# Fitting a minibinder to RclR

A tyrosine on one helix of RclR, a transcriptional activator from Hafnia alvei, offers a binder both an aromatic face and a hydroxyl group. Around it lies a patch of hydrophobic and charged side chains.

Target sequence: MAKSVSWLRDNFLAPLEIEQLANLAHMSVSTFHRHFRKVTSFSPLQFQKRLRLYEAQRLMLVEELDGTIAAFQVGYESASQFNREYKREFGNPPQRDVDRMRVASV

Starting binder, 85 residues: MSFLEKLEELLERAREAARAAEESGEPPEQPHIVFSVRDLSAEELVYFAIYLKERERLRRRGISPGEYLRIADEFERALRRRARR

Computed backbone of the complex, before any changes:
């Protein structure tokens, strides 16, 4: 399982390849899904989406990318979907977090 | 500071925000951590996953300050159980 978690860390921006992850863990696809959820509490897809959201936040707050550009860089196809999921995860829309963090860092 | 220590600090800041919100009656402020996913070990990523699951239970709106405190305690216990393995 550790190798599969490490693969996701290194490749979360790429399309999810479940068969490859299962092979790294020496499991069938169905056994891998079940075991991954037992260890992480998420499906592989759910976990990848979370990693992408946190990378987008870093891109906006640390590298000062525009929120739409950050969303597309982490694999979102819709700025509106990104905004909804970001707000659900972090509590504020992306622009509100950018504004707050810049004031807080003074 | 290690990622685990940052998570523990985040939980303590969340507890402080919940107590302040209970006194003021306003929604608690949700603290942030900023990090690079690629810098985490596989173990740290598992801790991060546990944190994310518990955070889904910590909703800023619609969750009372007392519920924030209870959920933070449950996460700390879950984290300690994971560290024993």
């Amino acid at each position: 399982m550790a190798k599969s978690v490490s693969w996701l860390r290194d490749n979360f921006l790429a399309p999810l390849e479940i068969e490859q992850l299962a092979n790294l863990a020496h499991m069938s696809v169905s056994t891998f899904h079940r075991h991954f959820r037992k260890v992480t509490s998420f499906s592989p897809l759910q976990f990848q989406k979370r990693l992408r959201l946190y990378e987008a936040q870093r891109l906006m707050l640390v590298e000062e990318l525009d929120g739409t550009i950050a969303a597309f860089q982490v694999g979102y196809e819709s700025a509106s979907q990104f905004n909804r999921e970001y707000k659900r995860e972090f509590g504020n829309p992306p622009q509100r977090d950018v504004d707050r963090m810049r004031v807080a860092s003074v | 500071m290690s990622f685990l220590e940052k998570l523990e600090e985040l939980l303590e800041r969340a507890r402080e925000a919940a107590r302040a919100a209970e006194e003021s009656g306003e929604p608690p402020e949700q603290p942030h951590i900023v990090f690079s996913v690629r810098d985490l070990s596989a173990e740290e990523l598992v801790y991060f996953a546990i944190y994310l699951k518990e955070r889904e239970r910590l909703r800023r709106r619609g969750i009372s300050p007392g519920e924030y405190l209870r959920i933070a305690d449950e996460f700390e216990r879950a984290l300690r159980r994971r560290a024993r393995r």

That tyrosine is target Y54. The binder approaches it with a loop, which carries F35, and with its second helix, which carries F48, L52 and R55. All structures and outcomes here are computed rather than measured. Each round makes substitutions in the running best binder, and they carry forward only if the prediction improves.

## The second helix and the loop before it

Does predicted binding go up, go down or stay flat with I33->H/S41->Y/K53->V? Down, by a lot. Binder I33 and S41 only graze target Q57 and R9, respectively, while K53 rests against target S41 and F42. The variant has no reliable modelled placement, so the contacts cannot show which substitution is responsible.

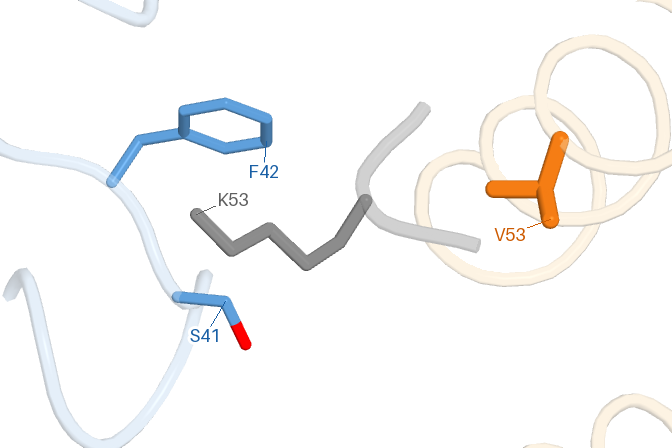
K53->V by target S41 and F42, overlaid on the earlier pose, with the old side chain gray, the new one orange and target residues blue. Only one of the repeated predictions is pictured each time, with dashes for its possible hydrogen bonds; a bond that most other predictions lack is treated as absent in the text.

Is binding expected to be better after Y51->G/E56->A? No, it is worse. Binder Y51 has no stable partner, but E56 forms a salt bridge with target R50, which alanine cannot make. Glycine may also loosen the helix, although the variant's placement is too uncertain to confirm either explanation.

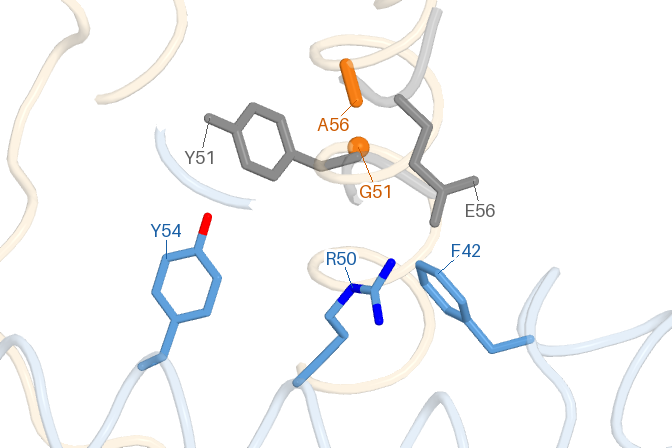
E56->A and Y51->G with target F42, R50 and Y54.

What does H32->F do to predicted affinity? Nothing meaningful. The loop histidine hydrogen-bonds to target D97 and touches M101. Phenylalanine instead lies against target L61, D97, R100 and M101, and binder Q30 gains a backbone hydrogen bond to target R100. These gains plausibly offset the lost bond.

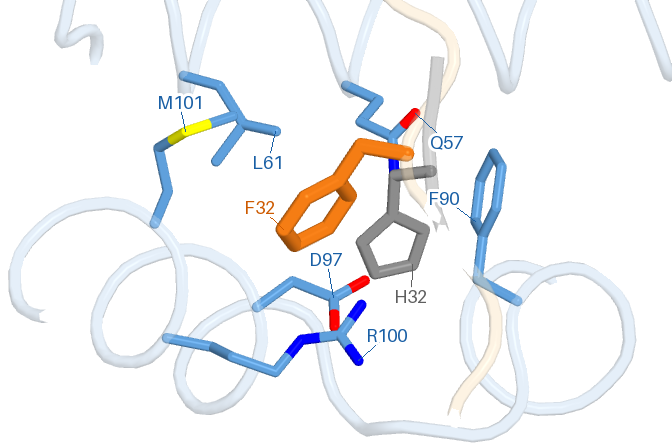
H32->F among target L61, D97, R100 and M101.

Does L52->V make the binder stick better? Yes, predicted binding improves greatly, and this becomes the running best. Valine meets the same target residues as leucine: F42, R50 and Y54. Along the helix, binder F48 now reaches target F47 and R50, and binder Y51 reaches target Y54. The shorter side chain may let the helix seat better, outweighing losses that include the hydrogen bond from binder R55 to target Y54.

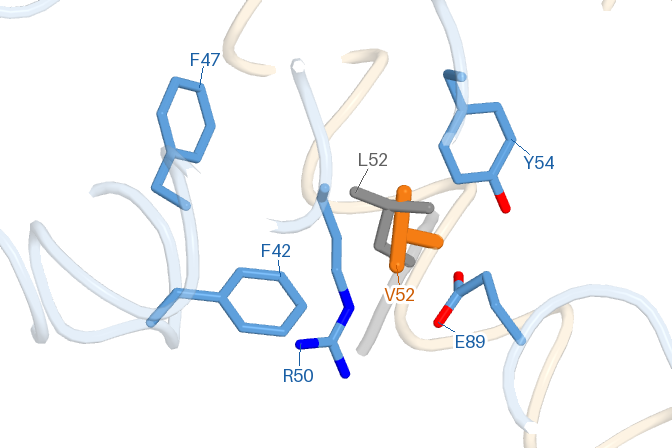
L52->V facing target F42, R50 and Y54.

How does F48->A/R55->P compare with the running best? Its predicted affinity falls far short, and no dependable pose emerges. Alanine removes a ring that contacts target F47, R50, L51 and Y54. Proline removes the arginine that hydrogen-bonds to the backbone of target E89, and it tends to disrupt helices. Either could be costly.

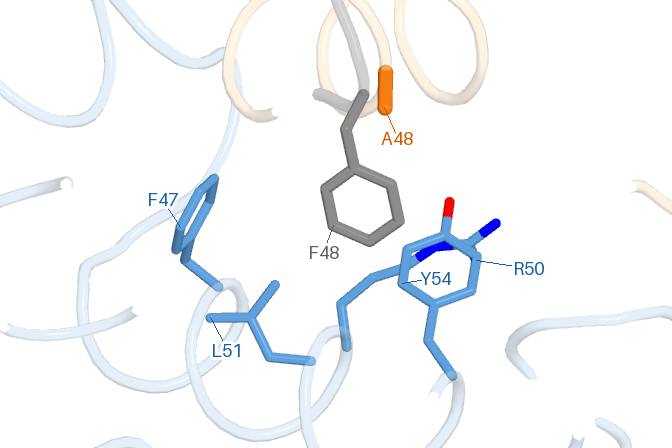
F48->A with target F47, R50, L51 and Y54.

## Charged positions and loop contacts

Up, down or flat: where does Q30->F/E56->R take predicted binding? Up, and both substitutions carry forward. Loop position 30 has no lasting target contact before or after. On the helix, E56 pairs with target R50 but also sits near the negative target E89. Arginine finds no steady partner, while binder R55 and R59 gain hydrogen bonds to the backbone of target F90, with R59 leaving target R88 and E89. Relief of repulsion may help, but neither substitution is isolated.

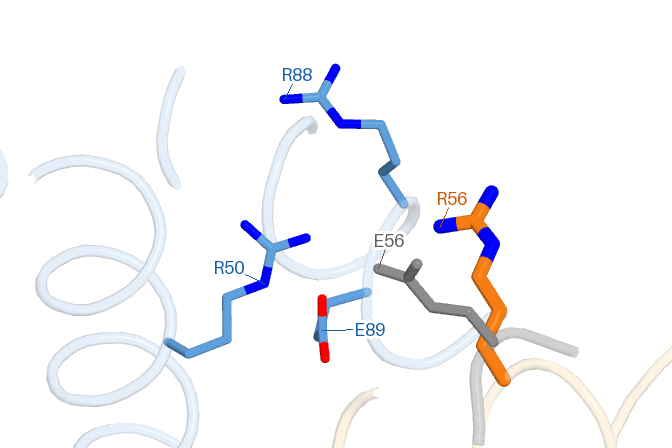
E56->R near target R50, R88 and E89.

Is binding better after F35->N/R56->E, or not? It is predicted to be much worse. Binder F35 leans on target Y54, whereas asparagine only brushes target R58. Glutamate restores the salt bridge to target R50, yet binder F48 loses target F47 and R50, and binder Y51 loses target Y54. A recovered salt bridge need not mean a better interface.

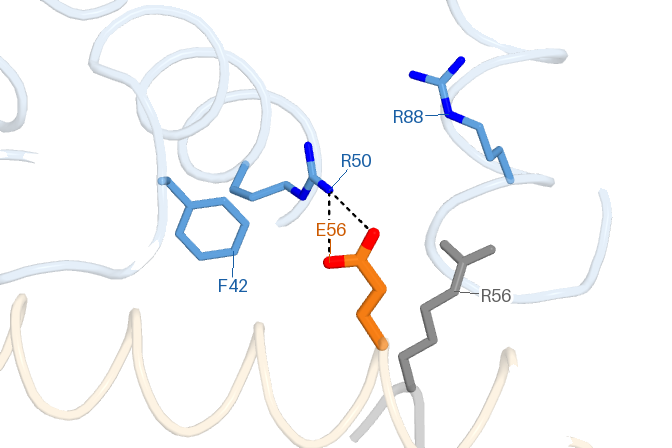
R56->E near target F42, R50 and R88.

What does L40->K/K53->F/R55->M do to computed affinity? It lowers it sharply. Loop position 40 keeps its backbone hydrogen bond to target R9, and F53 touches target F42 as well as S41. Methionine, however, loses arginine's bonds to the backbone of target E89 and F90. Binder L45 and F48 also lose contact with target F47, suggesting a poorly seated helix.

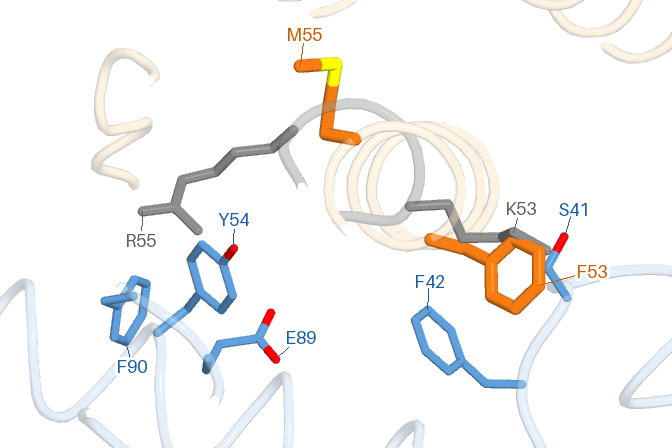
K53->F and R55->M with target S41, F42, E89 and F90.

Does H32->S/V34->L/F35->D tighten the binder's hold? No, predicted binding is far worse. The original loop residues meet target M101, R58 and Y54, respectively, and the variant cannot be placed with confidence. Trading a ring for a charged aspartate beside target Y54 is one possible cause.

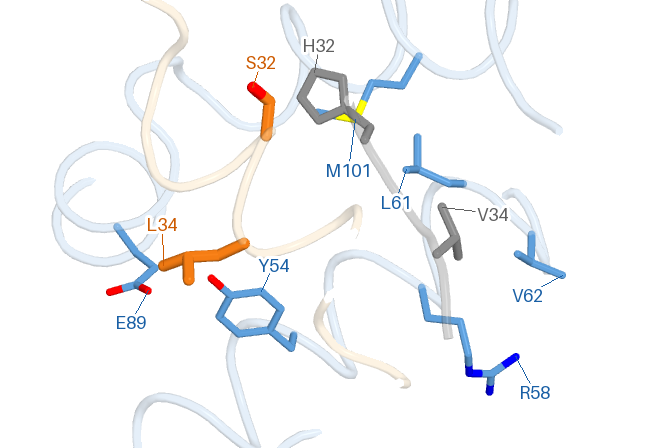
H32->S and V34->L, overlaid on the earlier pose, near target R58, V62 and M101.

How does S41->T/Y51->Q/R55->H measure up to the running best? It falls far below it in predicted affinity. Binder S41 hardly reaches target R9, but Y51 lies against target Y54, and R55 bonds to the backbone of target E89 and F90. With no trustworthy pose for the variant, the cause remains unresolved.

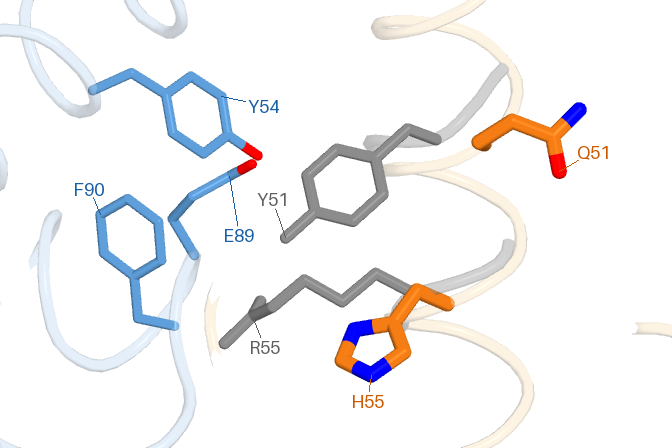
R55->H and Y51->Q with target Y54, E89 and F90.

Is modelled binding up, down or flat with V34->T/F35->M? Flat. Loop position 34 trades target R58 for V62, and methionine takes over the contact with target Y54. A flexible hydrophobic side chain appears able to stand in for the ring.

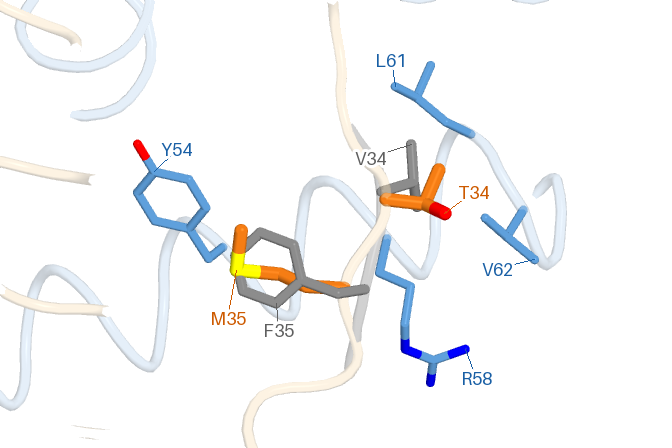
V34->T and F35->M beside target Y54, R58 and V62.

Is predicted binding better after V34->A/K53->I? No, it is about unchanged. Alanine gives up target R58, and position 53 shifts from target S41 to F42. Binder S36 gains a hydrogen bond to target E55, while F35 leaves target Y54 and R55 loses its bond to target F90. These particular contacts seem exchangeable.

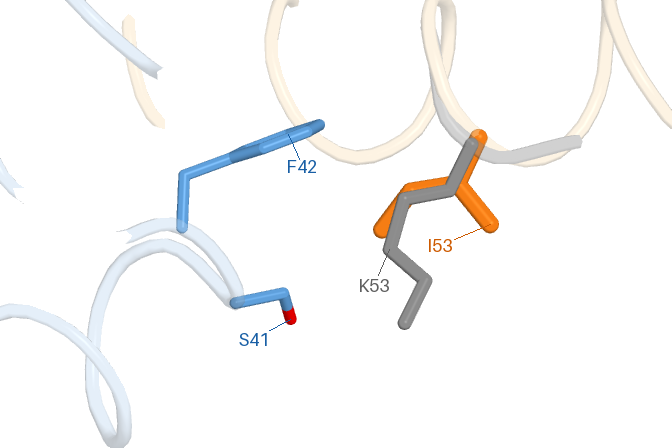
K53->I beside target S41 and F42.

What does F30->Q/V52->L/K53->R do to expected affinity? It lowers it. Position 30 still lacks a stable partner, leucine adds target F47 to valine's contacts, and arginine hydrogen-bonds to target S41, which lysine simply touches. However, binder F48 loses target R50 and binder A49 loses target F42. This fits the idea that extra bulk at 52 hinders its neighbours, though R53 may contribute.

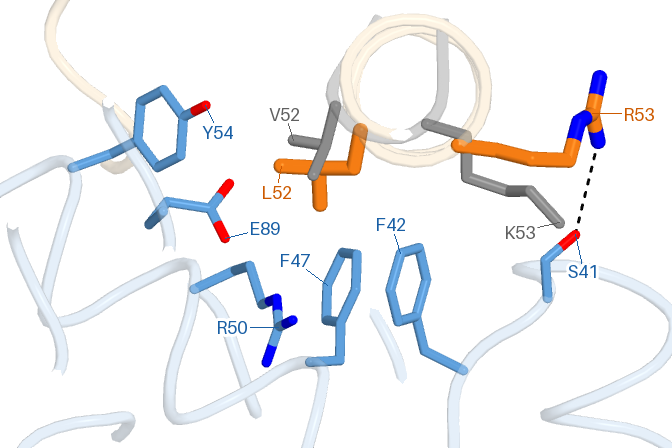
V52->L and K53->R with target S41, F42, F47 and R50.

Does F35->R/L40->Q help the binder stick? No, predicted binding is much weaker, and the pose is uncertain. Arginine replaces the ring on target Y54 and could bring positive charge near target R58. Binder L40 bonds to target R9 through its backbone, which glutamine could also do, but its share of the loss is unknown.

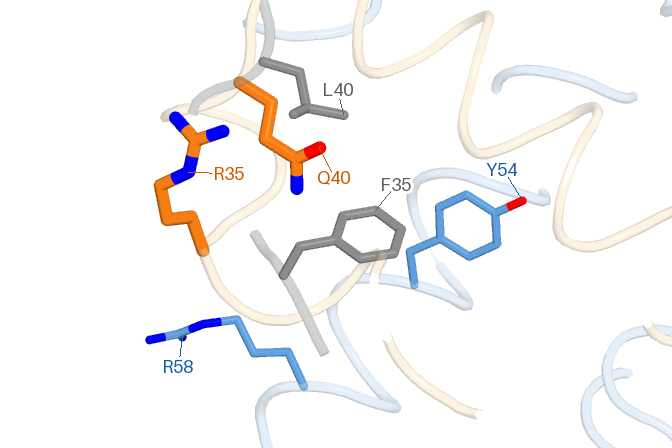
F35->R and L40->Q with target Y54 and R58.

## Around target Y54, D97 and F42

Does Y51->L/R55->G/R56->S send predicted binding up, send it down or leave it flat? Up, and all three helix substitutions carry forward. Leucine keeps the contact with target Y54, glycine gives up the bonds to target E89 and F90, and position 56 still has no steady partner. In the loop, binder E29 gains a salt bridge to target R100, and H32 hydrogen-bonds to target D97. Smaller helix side chains may allow a shift that engages the loop.

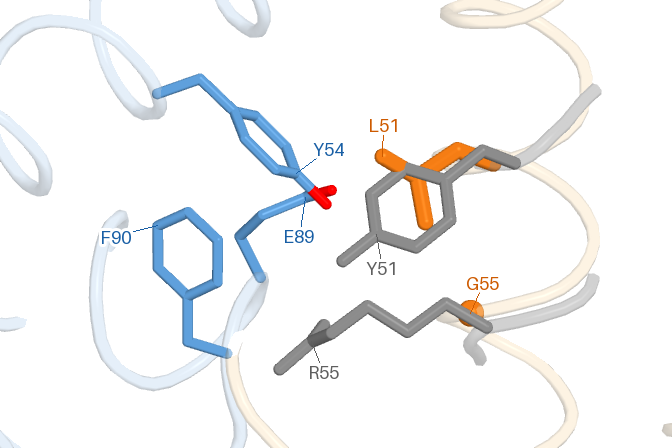
R55->G and Y51->L with target Y54, E89 and F90.

Is binding better after H32->F in this new setting? No, the prediction is about the same. Phenylalanine again exchanges the hydrogen bond to target D97 for broader contact with target L61, D97, R100 and M101. Touching more residues brings no clear benefit, so histidine stays.

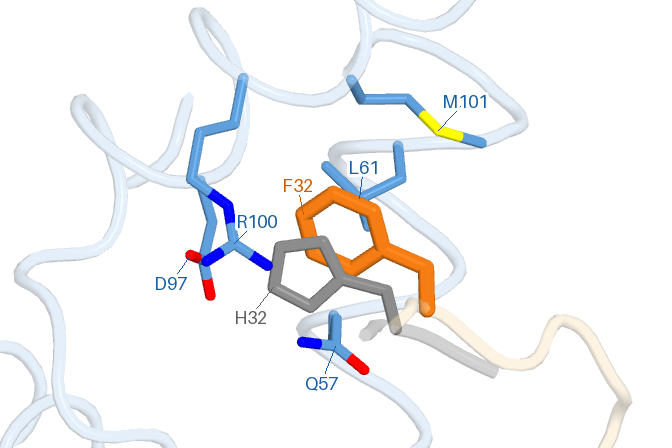
H32->F with target L61, D97, R100 and M101.

What does A42->I/A49->M do to predicted affinity? It lowers it greatly. On the helix, position 42 moves from target A2 to V5 and S6, and position 49 moves from target T40 and F42 to F42, F47 and R50. Binder R38 loses its hydrogen bond to the backbone of target D10. Bulk at one or both alanine sites may displace the binder.

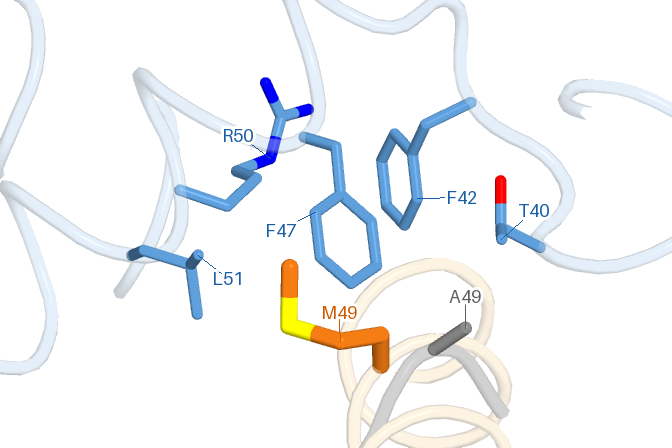
A49->M among target T40, F42, F47 and R50.

Does I33->F/A49->P/K53->R make the binder stick better? No, predicted binding is worse. Loop position 33 still only skims target Q57, proline adds target F47 to alanine's contacts, and position 53 swaps target F42 for a hydrogen bond to target S41. Binder V37, R38 and A42 lose contacts with target F12, D10 and A2, respectively. Proline may distort the helix, but it is not tested alone.

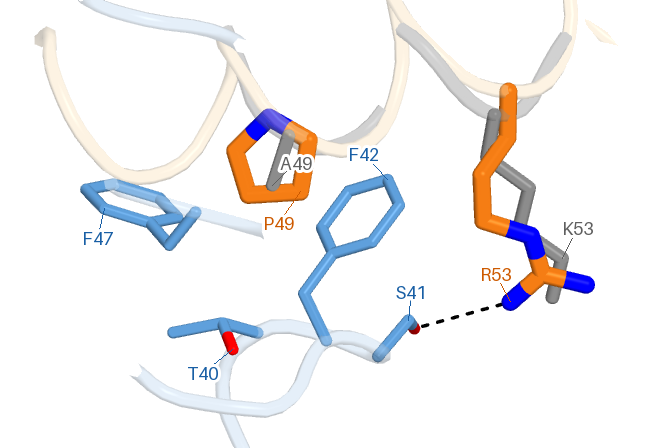
A49->P and K53->R with target T40, S41, F42 and F47.

## The whole interface

The overall best design comes from round 15. It carries Q30->F/Y51->L/L52->V/R55->G/E56->S relative to the start and is predicted to bind far better, with a confidently modelled interface.

Final sequence: MSFLEKLEELLERAREAARAAEESGEPPEFPHIVFSVRDLSAEELVYFAILVKEGSRLRRRGISPGEYLRIADEFERALRRRARR

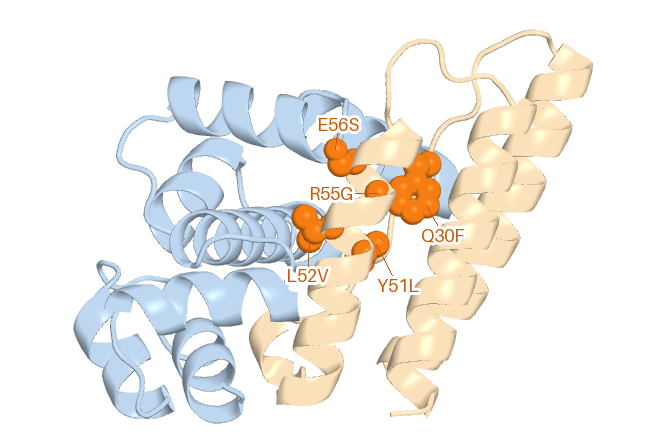
The final complex, with the target pale blue, the binder pale orange and side chains that differ from the start as orange spheres.

The predictions favor a compact hydrophobic helix face against target F42, F47, R50, L51 and Y54. Binder F48 supplies the large ring, with L45 and L51 alongside and small alanines at 42 and 49. Valine over leucine at 52 is the clearest preference, since it is the only gain traced to a single substitution.

In the binder's loop, the favored designs keep phenylalanine or methionine at 35, while 32 accepts histidine or phenylalanine and 34 tolerates small side chains. Binder V37 covers target F12 and L51. Polar links complete the modelled interface, running from binder E29 to target R100, from the L40 backbone to target R9, and from binder R38 and R59 to the target backbone.

The predictions lean against polar or charged residues at binder position 35, glutamate at 56, added bulk at 42 and 49, loss of the ring at 48, and proline in the helix. Arginine at 55 is dispensable in one combination, although the other variants that replace it fare poorly. These cautions all come from combined substitutions, so each is less certain than the preference for valine at 52.